Scientist: The target is adenine phosphoribosyltransferase, from saccharomyceta: MSTSSHPPASKPDPTVNADASQRRLSSSDAAGSAELANLKVNLKSALRQFPDFPSKGILFEDILPIFADASLHQKLVRALELHVSKNYAQKPDVIVGLEARGFLFGPSLALALGAAFVPVRKQGKLPGPTETASYEKEYGQDFFQIQADAIKKGQRVIIVDDIIATGGSAGAAGDLVQRLGGELLGYLFILELDFLKGRDKLNAPVYTLLSGQESKME

The starting design is a 93-residue minibinder: DAQREIESIKRAVADLIESDEDDRLIFAGIALYQYASILLDQLMPEDDDDLDDEEVERALDRIEEFYDEHADEEDREYLRRILRRLRRLLRAR

Co-folded model of the target and the binder:
Amino acid sequence: MSTSSHPPASKPDPTVNADASQRRLSSSDAAGSAELANLKVNLKSALRQFPDFPSKGILFEDILPIFADASLHQKLVRALELHVSKNYAQKPDVIVGLEARGFLFGPSLALALGAAFVPVRKQGKLPGPTETASYEKEYGQDFFQIQADAIKKGQRVIIVDDIIATGGSAGAAGDLVQRLGGELLGYLFILELDFLKGRDKLNAPVYTLLSGQESKME
Amino acid sequence: DAQREIESIKRAVADLIESDEDDRLIFAGIALYQYASILLDQLMPEDDDDLDDEEVERALDRIEEFYDEHADEEDREYLRRILRRLRRLLRAR
Repeated sequence: MSTSSHPPASKPDPTVNADASQRRLSSSDAAGSAELANLKVNLKSALRQFPDFPSKGILFEDILPIFADASLHQKLVRALELHVSKNYAQKPDVIVGLEARGFLFGPSLALALGAAFVPVRKQGKLPGPTETASYEKEYGQDFFQIQADAIKKGQRVIIVDDIIATGGSAGAAGDLVQRLGGELLGYLFILELDFLKGRDKLNAPVYTLLSGQESKME
Repeated sequence: DAQREIESIKRAVADLIESDEDDRLIFAGIALYQYASILLDQLMPEDDDDLDDEEVERALDRIEEFYDEHADEEDREYLRRILRRLRRLLRAR
């Protein structure tokens, strides 16, 4: 059943060994990767697309139909769960969701992963003592807050939101997590506005579930 | 000068896109970003003034109407500041 393989190879252990990569393909890994790929196809097809709206060359993708359908919403959470299980060596202790659309799936993802959920909100929305971070805008600043006791030192955190644009709000949330002593494992988004290059401003791994590369308008 | 002004305007539009939670407003912001980019190309003396100034003005008016109808006051004021700067550049051509 398990492959007590014949590893007579004196090759370096796992990182550069082509034979090791063959062995790491278990049927459960292959099934999970196939399931994730199928879920992404299903979720991508559920996006409402509005080409050339409001102007030529723009493809608008509306994600709200995913949440309006309980089965699609479950598939979204499952897809993100599979991604986290495959790509993170350590489970997150906390999912941090950005107001407001990170709240659409962040709590469900946290439950699926056995993690807590903690909101980041615009200034003035959270009770009690808070930590505040800002990001600079062309005209002024935006301010974001997390409750000061929401994350404990050493807790592993993934930050989620629906769409990454400039990366400003996500980066501010990352600053808050780190200021509280959390270990920021990465960021998860459903969609990405590639032309704003927001992922370049983030200092942890960034995953976008439904990248536009497969469904860009031709 | 005009190039730096348009780059500043594009950053302001990106900020507006970042702050919007209504998909229609994000969409309108993307269109505005495109128009600012086109104006930058036209101000660069590569010649060929293919985009009609009157057509650009109508597009800016449509975007303003979307924000008047759907955005909160803070976002409307942010947009109006962007549009005043863009219209000034357009009329100075």

Where does it sit?

Colleague: It spans several target loops and their neighboring strands and helices. The binder's first and fourth helices meet the target's K137, E138 and Y139, while its second helix lies along a nonpolar stretch including F53, P54, I58, F60, L193 and F195. In between, binder E18 hydrogen-bonds to target T166 and S169, and binder D23 forms a salt bridge with target R101. All structures and binding effects here are computed predictions, not laboratory measurements. Each candidate is compared with the template, meaning the best design so far.

Scientist: What does F27->Y do in the binder's second helix?

Colleague: It is predicted to be tolerated, with no clear change. The phenylalanine rests against target F53, P54 and F60. Tyrosine keeps F53 and F60 and hydrogen-bonds to the backbone of F50 and F53, but gives up P54, and binder E21 ends up near the similarly charged target E99. Gains and losses may cancel. The template stays as it is.

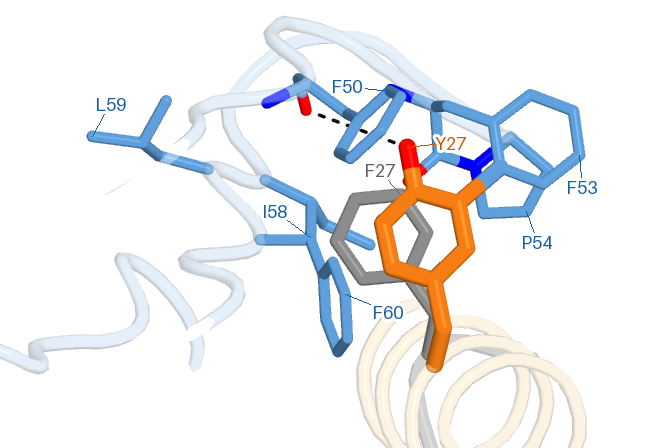
F27->Y is shown near target F50, F53, P54 and F60, with the old side chain gray, the new one orange and target residues blue. In every panel, a dashed line is a polar contact in that particular model; the text counts only contacts that most of the models share.

Scientist: And Y78->N, R81->E and R85->Y together, in the fourth helix?

Colleague: Computed binding goes down. All three original residues lie against target Y139, with Y78 also contacting K137 and hydrogen-bonding to the Y139 backbone, and R85 making its own hydrogen bond to Y139. N78 holds no lasting contact, and E81 and Y85 only graze Y139. Uncovering that ring is a plausible cost, though the blame cannot be divided among the mutations.

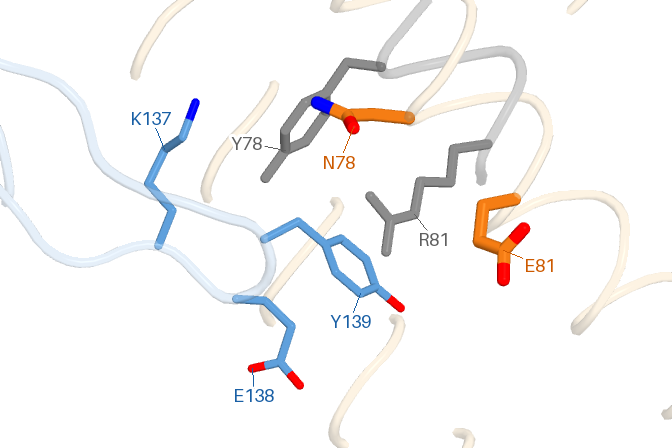
Y78->N and R81->E are shown with target K137, E138 and Y139.

Scientist: What about R24->I combined with F27->Y?

Colleague: This pair outperforms the template in silico. Binder R24 has no stable contact, whereas isoleucine brushes target F53, P54 and F60. Y27 now lies along P54, I58, L59, F60 and E61 and hydrogen-bonds to the E61 backbone. Binder A31 shifts from P54 to I58, and binder F66 settles against P54. Since F27->Y alone makes no clear difference, R24->I appears to matter, either directly or by helping the tyrosine sit differently. Both mutations enter the template.

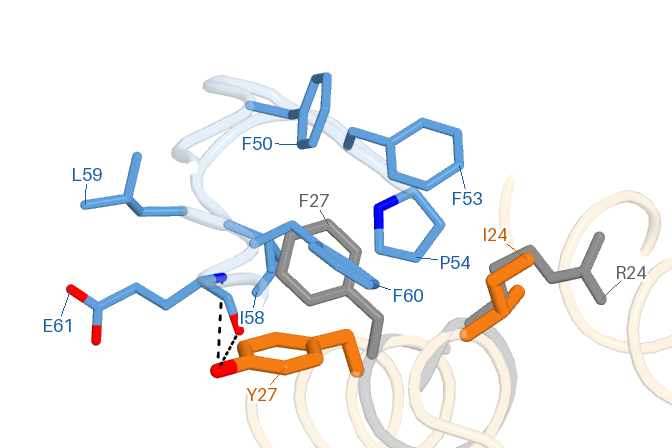
R24->I and F27->Y are shown with target F53, P54 and the stretch from I58 to E61.

Scientist: How does A31->D fare, further along that helix?

Colleague: The modelled interaction is essentially unchanged. Aspartate keeps the alanine's contact with target I58 and adds a hydrogen bond to S55. Binder E21 gains a salt bridge with target K122, while Y27 loses its packing against E61. The new polar contacts may only repay the cost of drawing charges out of water. The template keeps A31.

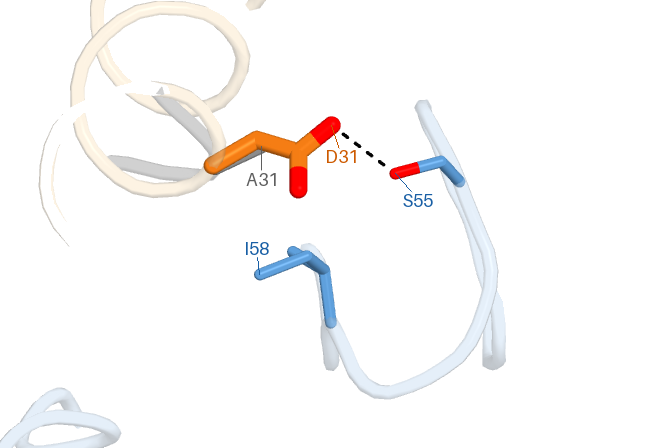
A31->D is shown with target S55 and I58.

Scientist: Suppose binder R62->E in the third helix accompanies R81->E.

Colleague: That candidate is less likely to bind, by the model. Position 62 skims target P54 and S55 with either residue, and position 81 still lies against Y139, so the contacts do not explain the drop. Two charge reversals make an already acidic binder more negative, which could hurt near target E138 or disturb the binder's own helices. R81->E appears in both unfavorable combinations so far, but never by itself.

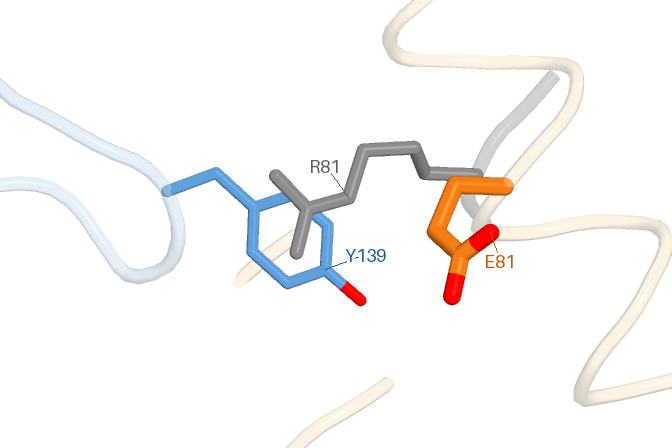
R81->E is shown beside target Y139.

Scientist: What happens with D23->A and I82->W?

Colleague: Computed binding falls sharply, and the model cannot place the binder with confidence. In the template, D23 starts the second helix, touching target F60 and pairing with R101, despite the nearby acidic D62 and D162. Alanine cannot make that salt bridge. I82, in the fourth helix, only lightly touches target Y139, and a bulky tryptophan could disrupt the binder's own packing. Either mutation, or both, might be responsible.

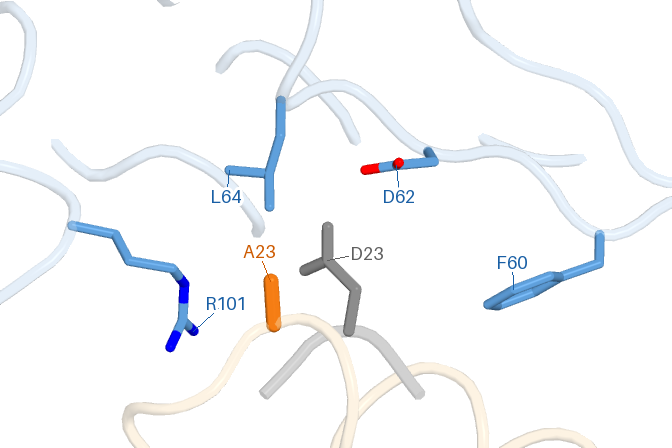
D23->A is shown with target F60, D62, L64 and R101.

Scientist: And E21->W, in the loop between the first two helices?

Colleague: It is predicted to be damaging. E21 hydrogen-bonds to the backbone of target A100 and uses its own backbone to bond with R101. Tryptophan loses both bonds and makes only glancing contact with A100, R101 and K122, although binder D23 gains packing against R101. I infer that this polar spot rewards hydrogen bonding more than bulk.

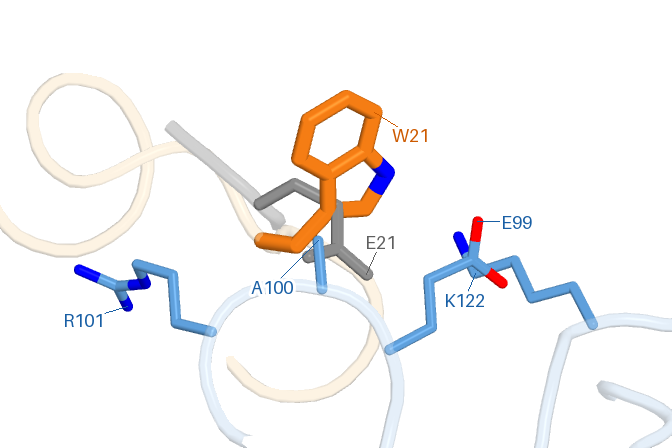
E21->W is shown with target E99, A100, R101 and K122.

Scientist: What does I17->L do in the first helix?

Colleague: The modelled interaction gets weaker. Isoleucine sits against target L196, and leucine keeps that contact while also reaching L193. Binder Y27 loses its packing against target E61, but that also happens with the tolerated A31->D, so the contacts give no clear explanation. Perhaps isoleucine's branching simply fits better. Touching more residues does not guarantee a better prediction.

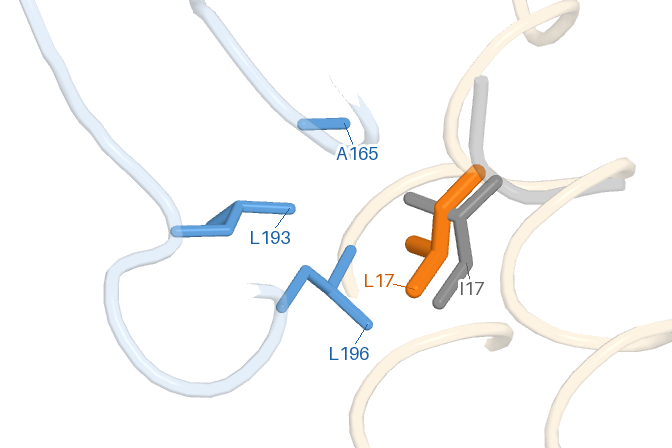
I17->L is shown with target A165, L193 and L196.

Scientist: Back at binder position 27, what about Y27->D?

Colleague: It underperforms in silico. Tyrosine covers target P54 and I58 through E61, whereas the short aspartate reaches only F60 and loses the backbone hydrogen bond. Binder F66 also comes away from P54. A small charged group is probably a poor substitute for a ring on this largely nonpolar surface.

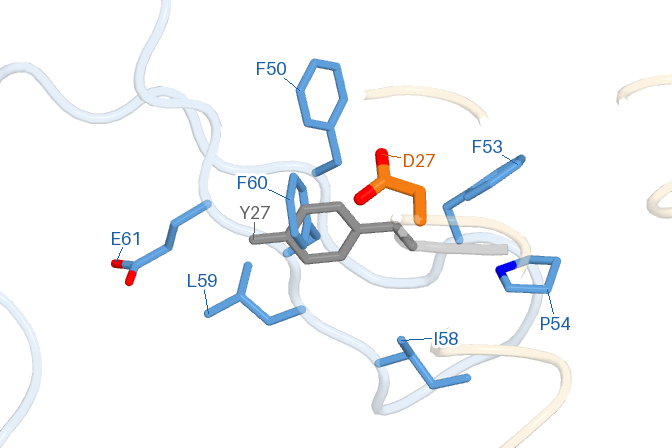
Y27->D is shown with target F53, P54 and the stretch from I58 to E61.

Scientist: How about D15->E, in the first helix?

Colleague: Computed binding goes down. Aspartate contacts target K137 and hydrogen-bonds to the backbone of E138. Glutamate does both as well, and binder Y78 gains a bond to that backbone too. However, the longer side chain also presses against E138 and brings the two negative charges close together. That repulsion may outweigh the gains.

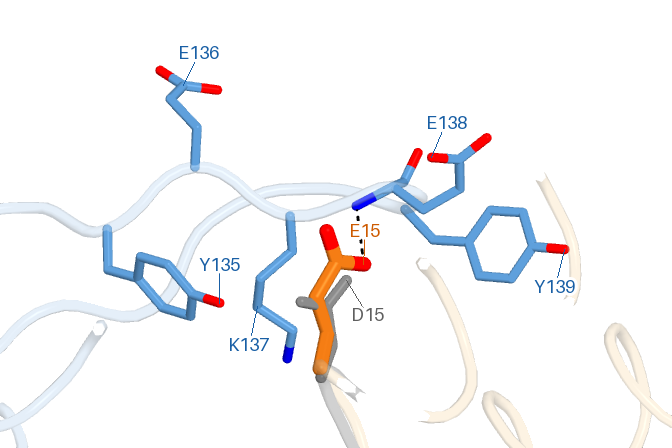
D15->E is shown with the target segment from Y135 to Y139.

Scientist: And A12->Y, one turn earlier?

Colleague: The model makes that candidate much less likely to bind. Alanine and tyrosine both contact target E138 and Y139, but with tyrosine present, binder R85 loses its hydrogen bond to Y139. The likely reading is that alanine fills a tight space, and a large ring crowds the arrangement around the target loop.

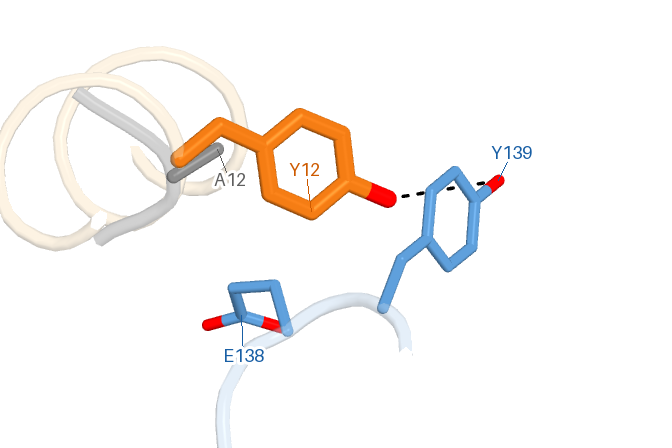
A12->Y is shown with target E138 and Y139.

Scientist: What does Y27->R give?

Colleague: A weaker modelled interaction. Arginine lies against target F50, F53 and F60, abandoning P54, I58, L59 and E61, including the backbone hydrogen bond. Binder A31 regains contact with P54, evidently without making up the difference. Since both charged replacements are unfavorable, this position seems to prefer an aromatic ring.

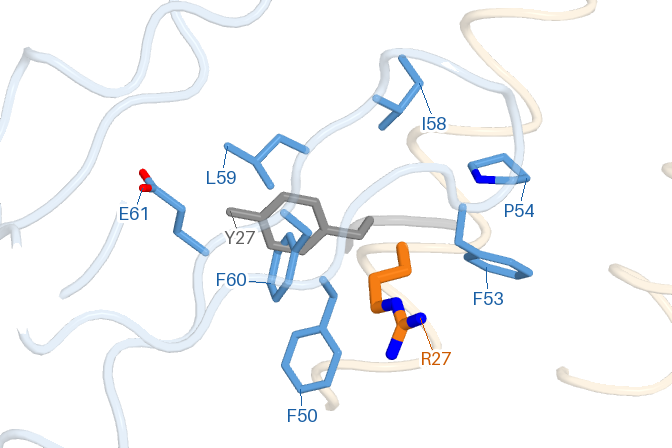
Y27->R is shown with target F50, F53, P54 and the stretch from I58 to E61.

Scientist: Consider I17->A, Q34->F and D61->E together.

Colleague: The combination is predicted to be severely damaging. A17 only grazes target A165 and L196, where isoleucine rests against L196. In the second helix, F34 packs against target I58, which Q34 merely brushes, but binder Y27 loses both I58 and P54. Binder position 61 has no persistent contact either way. A gap at 17 and competition between the rings at 34 and 27 are both possible causes, and this candidate cannot separate them.

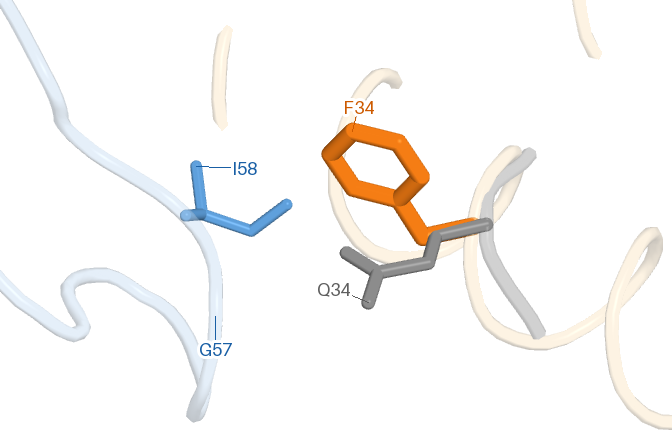
Q34->F is shown with target G57 and I58.

Scientist: What about F66->L, in the third helix?

Colleague: Computed binding goes up. Phenylalanine contacts target F53 and P54, while leucine contacts only P54. Losing a contact does not explain the gain, but a smaller nonpolar side chain may fit more comfortably between the binder's helices and this loop. L66 joins the template.

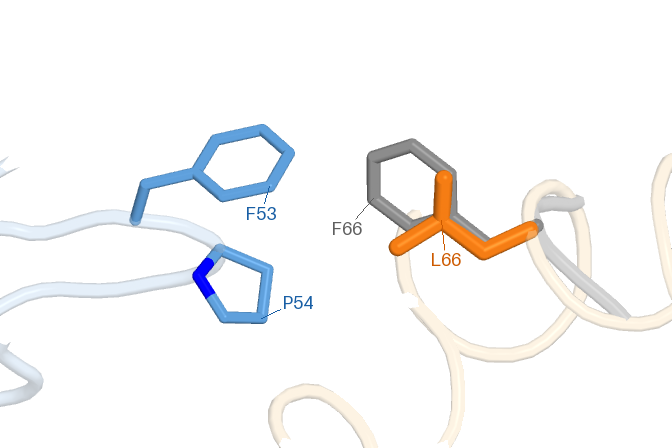
F66->L is shown with target F53 and P54.

Scientist: And R4->E, D20->A and L43->I?

Colleague: Together they are predicted to be advantageous. Positions 4 and 43, in the first and second helices, have no settled target contact before or after. In the loop, D20 has none either, and alanine only just reaches target R101. These contacts reveal little. The effect may come through the binder's own shape or charge, and no single mutation can take the credit. All three are carried forward.

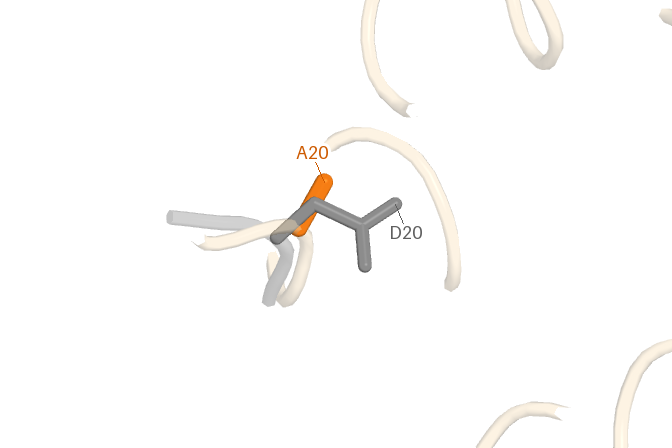
D20->A is shown alone, with no target residue near enough to be drawn.

Scientist: Which design comes out best overall?

Colleague: That latest template, which far outperforms the start in silico and has a confidently modelled interface. It carries R4->E, D20->A, R24->I, F27->Y, L43->I and F66->L: DAQEEIESIKRAVADLIESAEDDILIYAGIALYQYASILLDQIMPEDDDDLDDEEVERALDRIEELYDEHADEEDREYLRRILRRLRRLLRAR

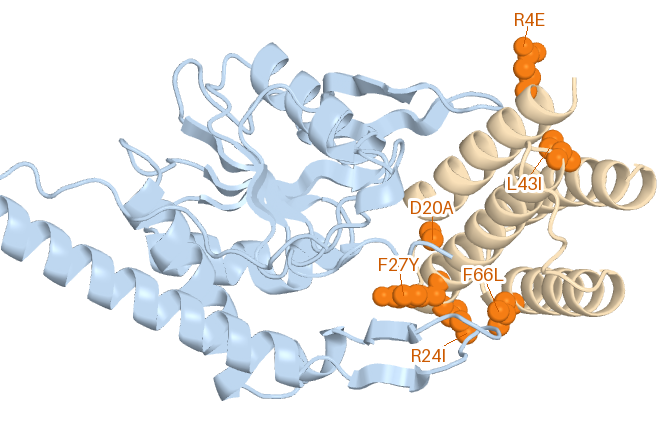
The whole final complex is shown with the target pale blue, the binder pale orange and side chains that differ from the start as orange spheres.

Scientist: So what does this target want from a binder?

Colleague: Along target F53, P54 and I58 through E61, the predictions favor a ring at binder position 27, best as tyrosine paired with I24, and leucine over phenylalanine at 66. Near target L196, they favor isoleucine at 17. Binder I30 and Y33 cover the adjoining F195, though neither is varied here.

In the polar center, the favored design keeps E21, which bonds with target R101 and K122, and D23, which pairs with R101, although D23 is never changed alone. The unvaried E18 hydrogen-bonds to target T166, G168 and S169. Around target K137 to Y139, the predictions favor a small A12 and a short D15, with Y78, R81 and R85 retained as a group around Y139.

They argue against bulky rings at 12 or 21, either charge at 27, a longer acid beside target E138, and stripping the contacts from target Y139.